Tuning a nanobody against YhjD

The target is YhjD, a protein from Sporosarcina, or possibly one domain of it. The site is a mostly helical face, mixing hydrophobic and charged side chains, with a strand at its edge.

Target sequence: MPFLPNEALPYMENYIYLPMLLTILERDRSILEKIPFKLKDPYLYLVDETMNAITVDLQKTAEYLRQHHMKVIRRSTDELFTEYLFLHNGYEDTRRYLNVRLRNRTEELLHQYLRKLERQSF

Starting nanobody: QVQLQESGGGLVQAGGSLRLSCAASGSISSNNVMTWYRQAPGKQREWVATMLPGGFILYASSVEGRFTLSRDNAKNTVYLQMNSLKPEDTAVYYCNLRQGRGSYWGQGTQVTVSS

Here is the predicted structure of the unmutated complex.
């Protein structure tokens, strides 16, 4: 009897990655705004539209978790690992993620958003 | 454009409470994202809490269970209720509003928690 439905794991992982991405991109936006590029607006546009797309998906993720009575809690982190507790209807599922893989997955996800925006624009 | 004004900071003893306000004025969209950050002297800015459209709320693990984010839509104001304050909560607290292609910051409000 699985503690988590297979379809739930992507939503729970999005709850981990999407806030991390938004935090990173807001910092990057602040830096980009200060740099004197000759043609700055296309870079800001790309960041802004990416953050907007991530926000839409984060809202869907939050709604899914709420509807299914699921929670994601960061329990601990050290130099190598971060541990998450996934809750579902009183069941607990603990997962450990290698910190470098969390960062790599976050970057891969950003690439996916950027490719999606290119297809939508043209 | 959008202007943000933080208020409610101050000096409080450990274990005490404060309520911060972030009042937004100007052309405010219902699909905005309001976020609290904090920055202690000599440290990087730290994410604290975010209110997404639809009333969904996210907290940093360091404040979850102690801080509560709420919103008064009629006043375009977000509140951060901070309970069980610790000296490590000492920082300047900033609110950020993001809507469309805009990112707007307030001037910050100082919170000091003495032991």
């Amino acid at each position: 009897m699985p503690f988590l439905p297979n379809e739930a794991l992507p939503y729970m992982e999005n709850y981990i990655y999407l806030p991390m991405l938004l935090t990173i991109l807001e910092r990057d936006r602040s830096i980009l705004e200060k740099i004197p590029f000759k043609l700055k607006d296309p870079y800001l546009y790309l960041v802004d539209e990416t953050m907007n797309a991530i926000t839409v998906d984060l809202q869907k993720t939050a709604e899914y978790l709420r509807q299914h009575h699921m929670k994601v809690i960061r329990r601990s982190t050290d130099e190598l690992f971060t541990e998450y507790l996934f809750l579902h209807n009183g069941y607990e599922d603990t997962r450990r993620y290698l910190n470098v893989r969390l960062r790599n997955r976050t970057e891969e996800l950003l690439h996916q958003y950027l490719r999606k925006l290119e297809r939508q624009s043209f | 454009q959008v202007q943000l004004q933080e208020s409610g900071g101050g000096l409080v003893q450990a274990g005490g409470s404060l309520r911060l306000s972030c009042a937004a004025s100007g052309s405010i969209s219902s699909n905005n994202v309001m976020t609290w950050y904090r920055q202690a002297p000599g440290k990087q800015r730290e994410w604290v809490a975010t209110m997404l459209p639809g009333g969904f709320i996210l907290y940093a693990s360091s404040v979850e269970g102690r801080f509560t984010l709420s919103r008064d839509n009629a006043k375009n104001t977000v509140y951060l209720q901070m309970n069980s304050l610790k000296p490590e909560d000492t920082a300047v607290y900033y609110c950020n509003l993001r809507q469309g292609r805009g990112s707007y910051w307030g001037q910050g409000t100082q919170v000091t928690v003495s032991s």

Numbering is sequential along each chain and follows no antibody scheme. Every structure and outcome here is a computed prediction, not a measurement.

At the start, the nanobody's CDR2 loop rests against target Tyr15, Leu58, Gln59, Ala62 and Glu63, while CDR3 reaches target Glu26, Arg29 and the stretch from Asp41 to Asn52. Each mutant is made from, and compared with, the best design so far, called the template.

1. Is the I57L, R98K mutant predicted to hold the target more tightly? Result: seemingly not; its grip loosens. In the template, CDR2's Ile57 only grazes target Tyr15, whereas CDR3's Arg98 lies against target Met51 and hydrogen-bonds to Asn52. Lysine may lack arginine's reach and bonding options, but the mutant cannot be placed reliably, and neither replacement is tested alone.

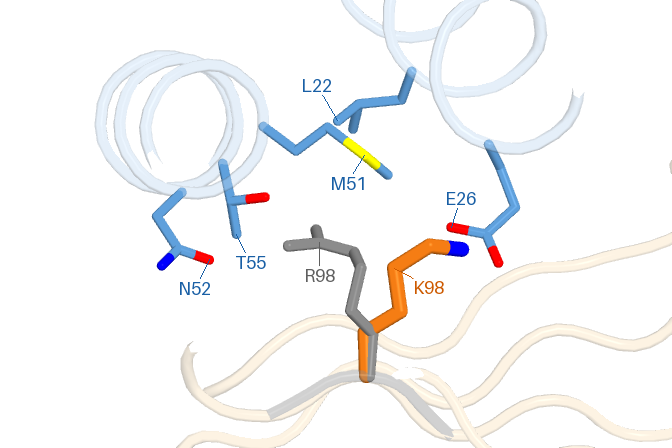
R98K overlaid on the template's pose, with the old side chain gray, the new one orange, and target residues including Glu26, Met51 and Asn52 blue. Only one of the repeated predictions is pictured each time, with dashes for its possible hydrogen bonds; the text goes by what most predictions agree on, which may be fewer bonds.

2. Do P53H, L58Q, G100Y and S103V undermine what the template does well? Result: yes, severely, by prediction. The template's Pro53 and Gly100 make backbone hydrogen bonds to target Gln59 and Asn52, its Leu58 nestles against target Tyr15 and Leu58, and its Ser103 bonds to target Glu26. With both loops altered and no dependable pose, the blame cannot be divided.

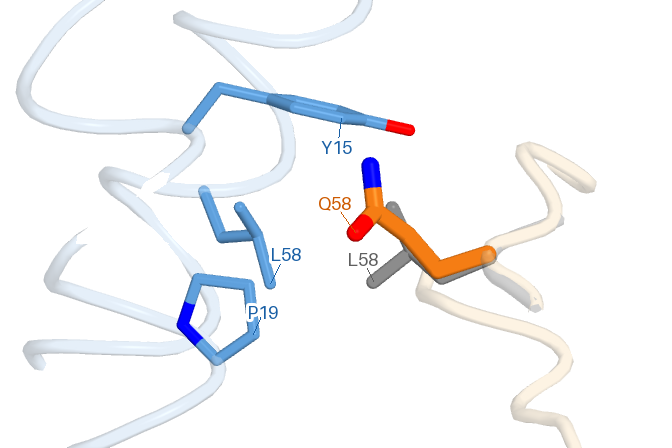
L58Q overlaid on the template's pose, near target Tyr15, Pro19 and Leu58.

3. Does N96H weaken binding? Result: no, it strengthens predicted binding, and this mutant becomes the template. Asn96 in CDR3 hardly reaches target Glu26, while the larger histidine leans on it and forms a hydrogen bond. The backbone of binder Tyr59 also gains a bond to target Tyr15, so the benefit may be partly indirect.

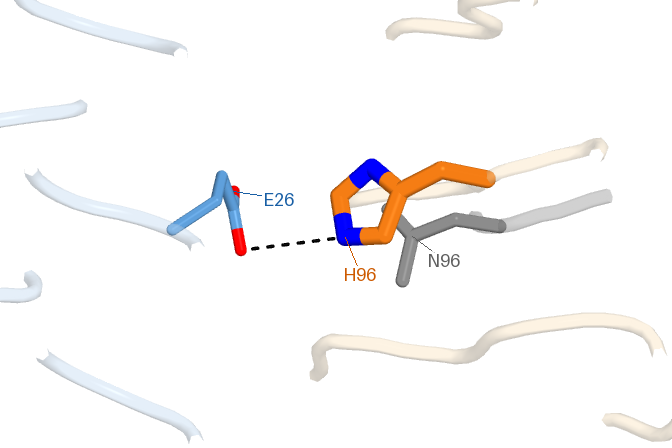
N96H beside target Glu26.

4. Is R101Y likely to harm binding? Result: yes, it is predicted to be harmful. Arg101 in CDR3 forms salt bridges with target Asp41 and Asp48, though it sits near the positive Arg29. Tyrosine still touches target Tyr45 and bonds to Glu49, but a neutral ring probably cannot make up for the lost charge pairing. Binder Ser61 also loses its bond to the backbone of target Arg74.

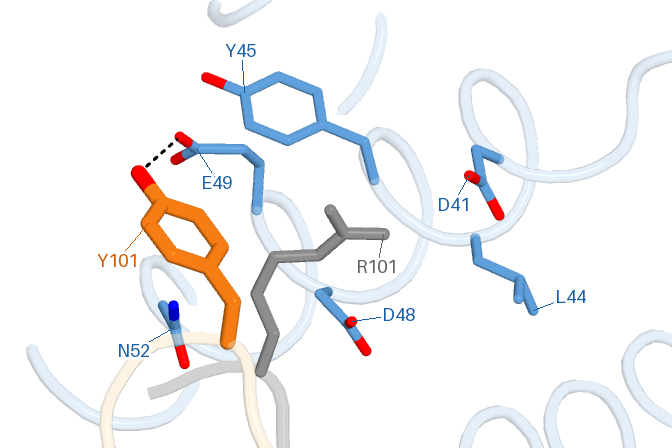
R101Y among target Asp41, Tyr45, Asp48 and Glu49.

5. Does the V33A, L58P, G100Y, R101L mutant hold on more tightly? Result: seemingly not; its predicted grip loosens sharply. Binder Val33, in CDR1, and Gly100 make only glancing contacts, but Leu58 supplies hydrophobic packing and Arg101 salt bridges. Leucine cannot form those bridges, and proline may distort CDR2, though there is no reliable pose to check either idea.

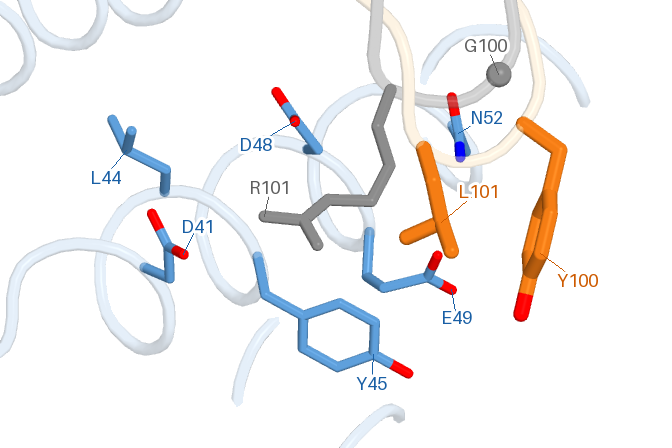
R101L and G100Y with target Asp41, Tyr45, Asp48, Glu49 and Asn52.

6. Do F56Q and R101Y undermine the template's strengths? Result: yes, predicted binding falls. Phe56 in CDR2 spreads across target Ala62, Glu63 and Arg66, while glutamine reaches only Ala62. Binder Tyr101 again trades salt bridges for a bond to target Glu49, and Pro53 loses its backbone bond to target Gln59. Since R101Y hurts alone, the cost of F56Q is uncertain.

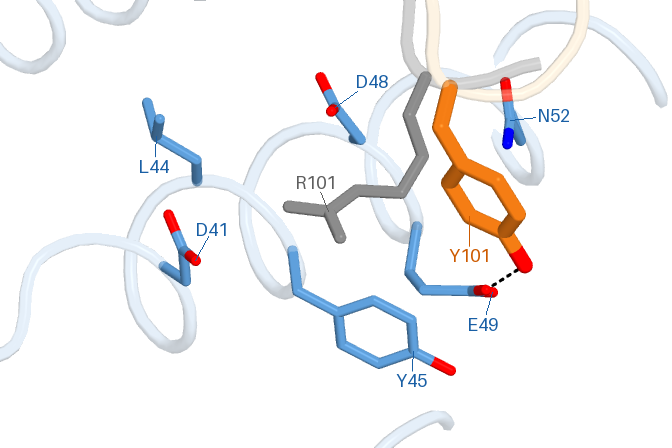
R101Y facing target Asp41, Tyr45, Asp48 and Glu49.

7. Do L58I and G100R weaken binding? Result: no, they strengthen it in the prediction, and both join the template. Binder Ile58 keeps the hydrophobic contact with target Tyr15 and Leu58, giving up Ala62. Where glycine merely brushes target Asn52, Arg100 bonds to it through the backbone and adds a salt bridge to target Glu49, although binder Arg101 loses its backbone bond to target Arg29. The new charge pair plausibly helps, but the replacements are not separated.

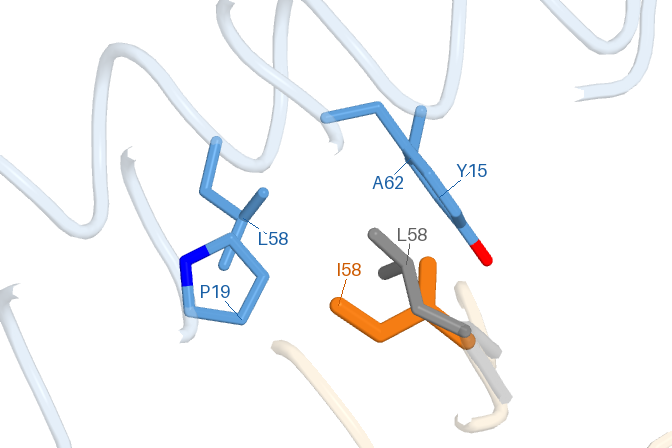
L58I with target Tyr15, Pro19, Leu58 and Ala62.

8. Are V33L, P53Q, F56R and R98M likely to be harmful? Result: yes, the predicted harm is large. In this template, Arg98 pairs with target Glu26 and hydrogen-bonds to Asn52 and Thr55, polar work that methionine cannot take over. The proline against target Gln59 and the aromatic ring over Ala62 disappear too. No trustworthy pose emerges to show which loss matters most.

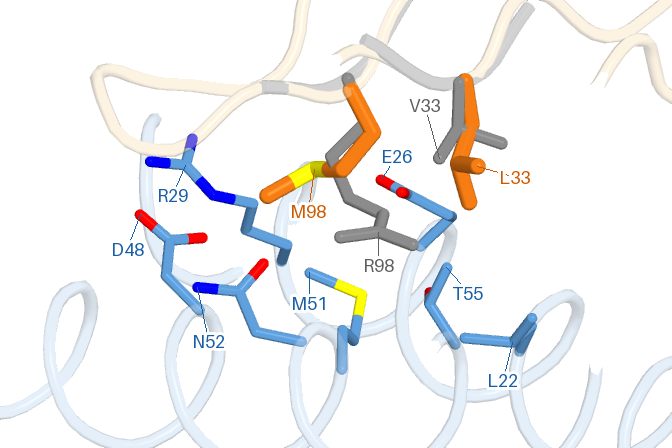
R98M and V33L overlaid on the template's pose, near target Glu26, Met51, Asn52 and Thr55.

9. Does the R101L, G102L mutant grip the target more firmly? Result: seemingly not; its computed hold is far looser. Both CDR3 residues only skim target Asp48 in this template, with Gly102 also near target Arg29, so the contacts do not explain the drop. The mutant has no convincing placement; perhaps the loop needs glycine's flexibility or arginine's charge.

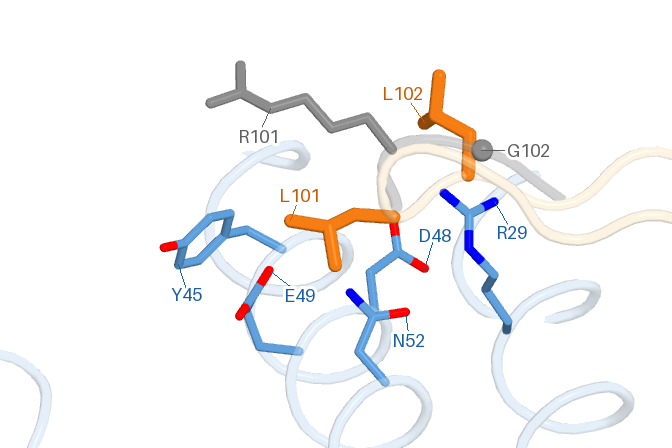
R101L and G102L overlaid on the template's pose, near target Arg29, Tyr45 and Asp48.

10. Does P53S undermine what already works? Result: yes, predicted binding drops steeply. Binder Pro53 sits against target Gln59 and bonds to it through the backbone, whereas serine scarcely meets it. Binder Leu52 and Ser61 also lose their packing against target Leu58 and Arg74, respectively. Such wide effects from one replacement suggest that proline's rigid ring holds CDR2 in a shape that fits.

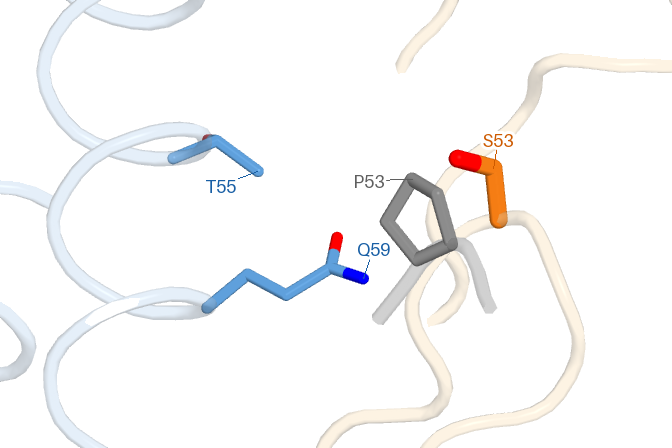
P53S beside target Thr55 and Gln59.

11. Does G55Y weaken binding? Result: no, predicted binding looks unaffected, and the template stays. Neither residue at this CDR2 position makes a lasting target contact, which probably explains the tolerance. Binder Phe56 slips off target Arg66 and binder Arg101 approaches the like-charged target Arg29, at no evident net cost.

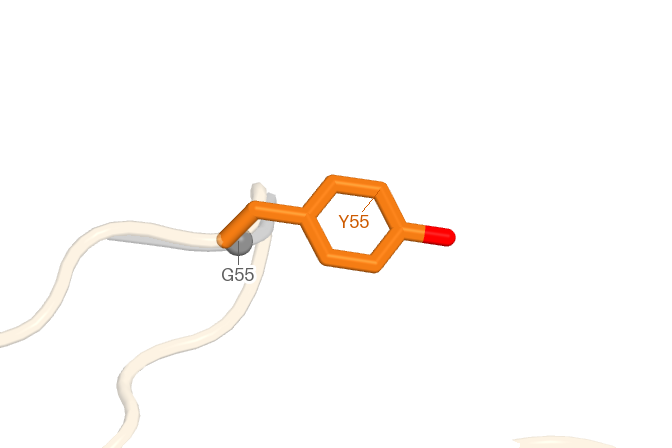
G55Y, with no target residue close enough to draw.

12. Are G55R and S103T likely to harm binding? Result: yes, they are expected to be harmful. Binder position 55 still has no steady partner. In CDR3, Ser103 hydrogen-bonds to target Glu26, while threonine bonds to target Arg29 instead. Losing the glutamate bond may outweigh a new one from the Gly102 backbone to target Asp48, though the added charge at 55 could also matter.

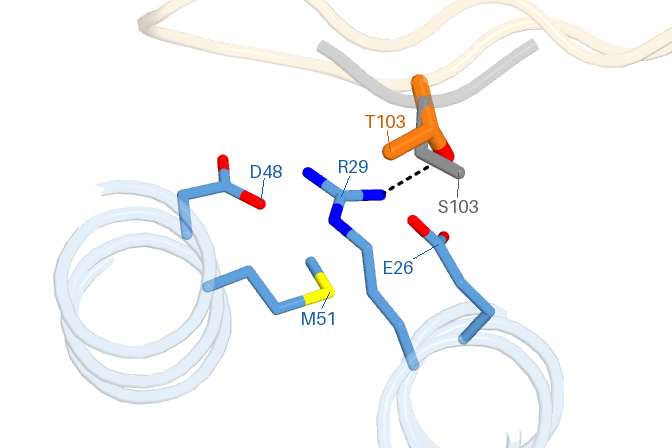
S103T with target Glu26, Arg29, Asp48 and Met51.

13. Does the L52Y, I58T, H96N, R100G mutant hold on more tightly? Result: seemingly not; its modelled grip is much looser. The nanobody adopts a different pose. Its bulkier Tyr52 meets target Leu22 and Leu58 where leucine meets Leu58 and Gln59, and its polar Thr58 leaves target Tyr15 and Leu58. The CDR3 replacements also drop their links to target Glu26 and Glu49, so several causes are possible.

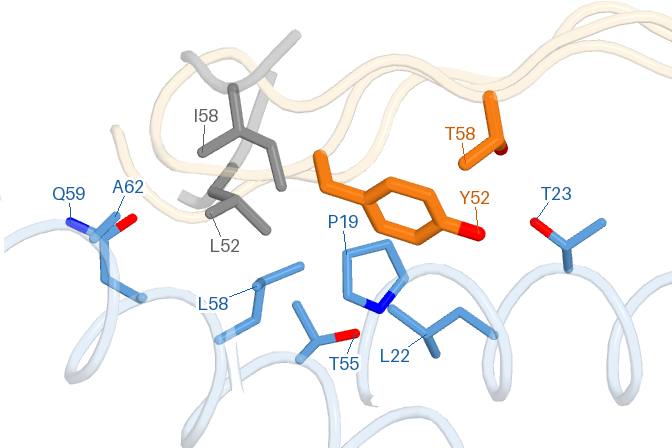
L52Y and I58T with target Pro19, Leu22, Thr23, Leu58 and Gln59.

14. Do V33I, P53M, Y59H and R101L undermine the template? Result: yes, greatly, according to the prediction. The contacts explain little. Binder Ile33 sits closer to target Thr55, Met53 and His59 keep the backbone bonds to target Gln59 and Tyr15, and Leu101 loses only a faint touch on target Asp48. Given P53S, removing the proline is a reasonable suspect.

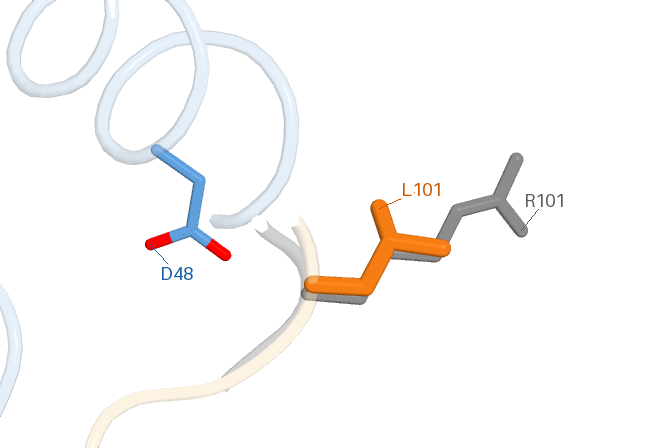
R101L near target Asp48.

15. Do G55M, F56Y, Y59S and H96N weaken binding? Result: no, they strengthen predicted binding, and all are carried forward. Binder Tyr56 lies against target Gln59 and Glu63, leaving Ala62 and Arg66. Ser59 preserves the backbone bond to target Tyr15, Met55 finds no steady partner, and Gly102 gains a backbone bond to target Asp48. Asn96 gives up histidine's bond to target Glu26, which is evidently dispensable here. No single replacement can claim the gain.

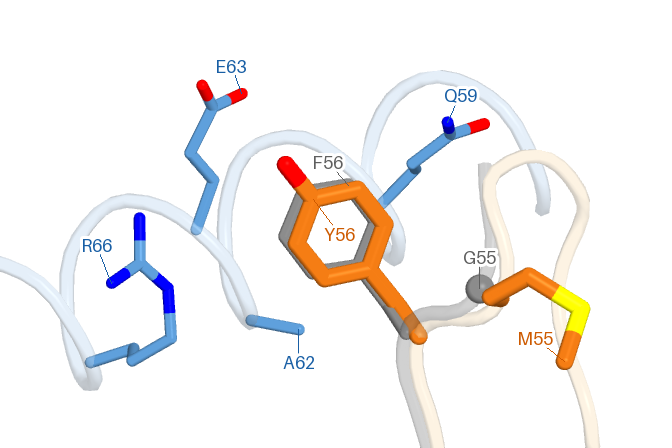
F56Y and G55M with target Gln59, Ala62, Glu63 and Arg66.

16. Are L52P, P53G, S59R and S103Q likely to be harmful? Result: yes, predicted binding suffers badly. Binder Pro52 meets target Thr55 in place of Leu58, and Gly53 lets go of target Gln59, while Arg59 keeps its backbone bond. Binder Tyr56, Ile58 and Ser61 lose packing too. Gln103 gains a bond to target Ser30, and framework Tyr37 and Trp47 add contacts, but these apparently cannot offset a disturbed CDR2.

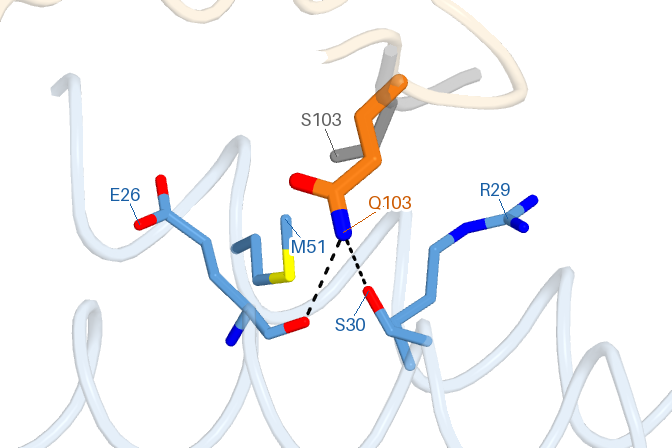
S103Q with target Glu26, Arg29, Ser30 and Met51.

The best design is mutant 15, predicted to bind far better than the start, with a confidently modelled interface. It carries G55M, F56Y, L58I, Y59S and G100R, and position 96 is back to asparagine.

Final nanobody: QVQLQESGGGLVQAGGSLRLSCAASGSISSNNVMTWYRQAPGKQREWVATMLPGMYIISASSVEGRFTLSRDNAKNTVYLQMNSLKPEDTAVYYCNLRQRRGSYWGQGTQVTVSS

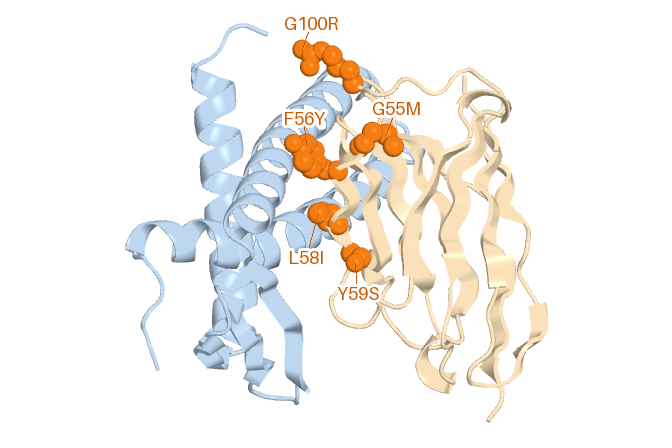
The final complex, with the target pale blue, the nanobody pale orange, and side chains that differ from the start as orange spheres.

So what does YhjD want from a binder? In CDR2, the predictions most clearly favor Pro53 beside target Gln59. Around it, the better designs keep aliphatic side chains at 52 and 58 against target Leu58, an aromatic ring at 56 by target Glu63, and a backbone bond from 59 to target Tyr15. Position 55 can accept large neutral residues, and framework Ser61 meets the target's strand.

In CDR3, the predictions favor arginines facing the target's acids: Arg98 with Glu26, Arg100 with Glu49, and Arg101 with Asp41 and Asp48. Small residues follow, with Gly102 bonding to target Asp48 and Ser103 to target Glu26. The changes to avoid are replacing Pro53, removing those positive charges and, on the weaker evidence of combined replacements, putting a polar residue or proline at 58 or extra bulk at 102 and 103.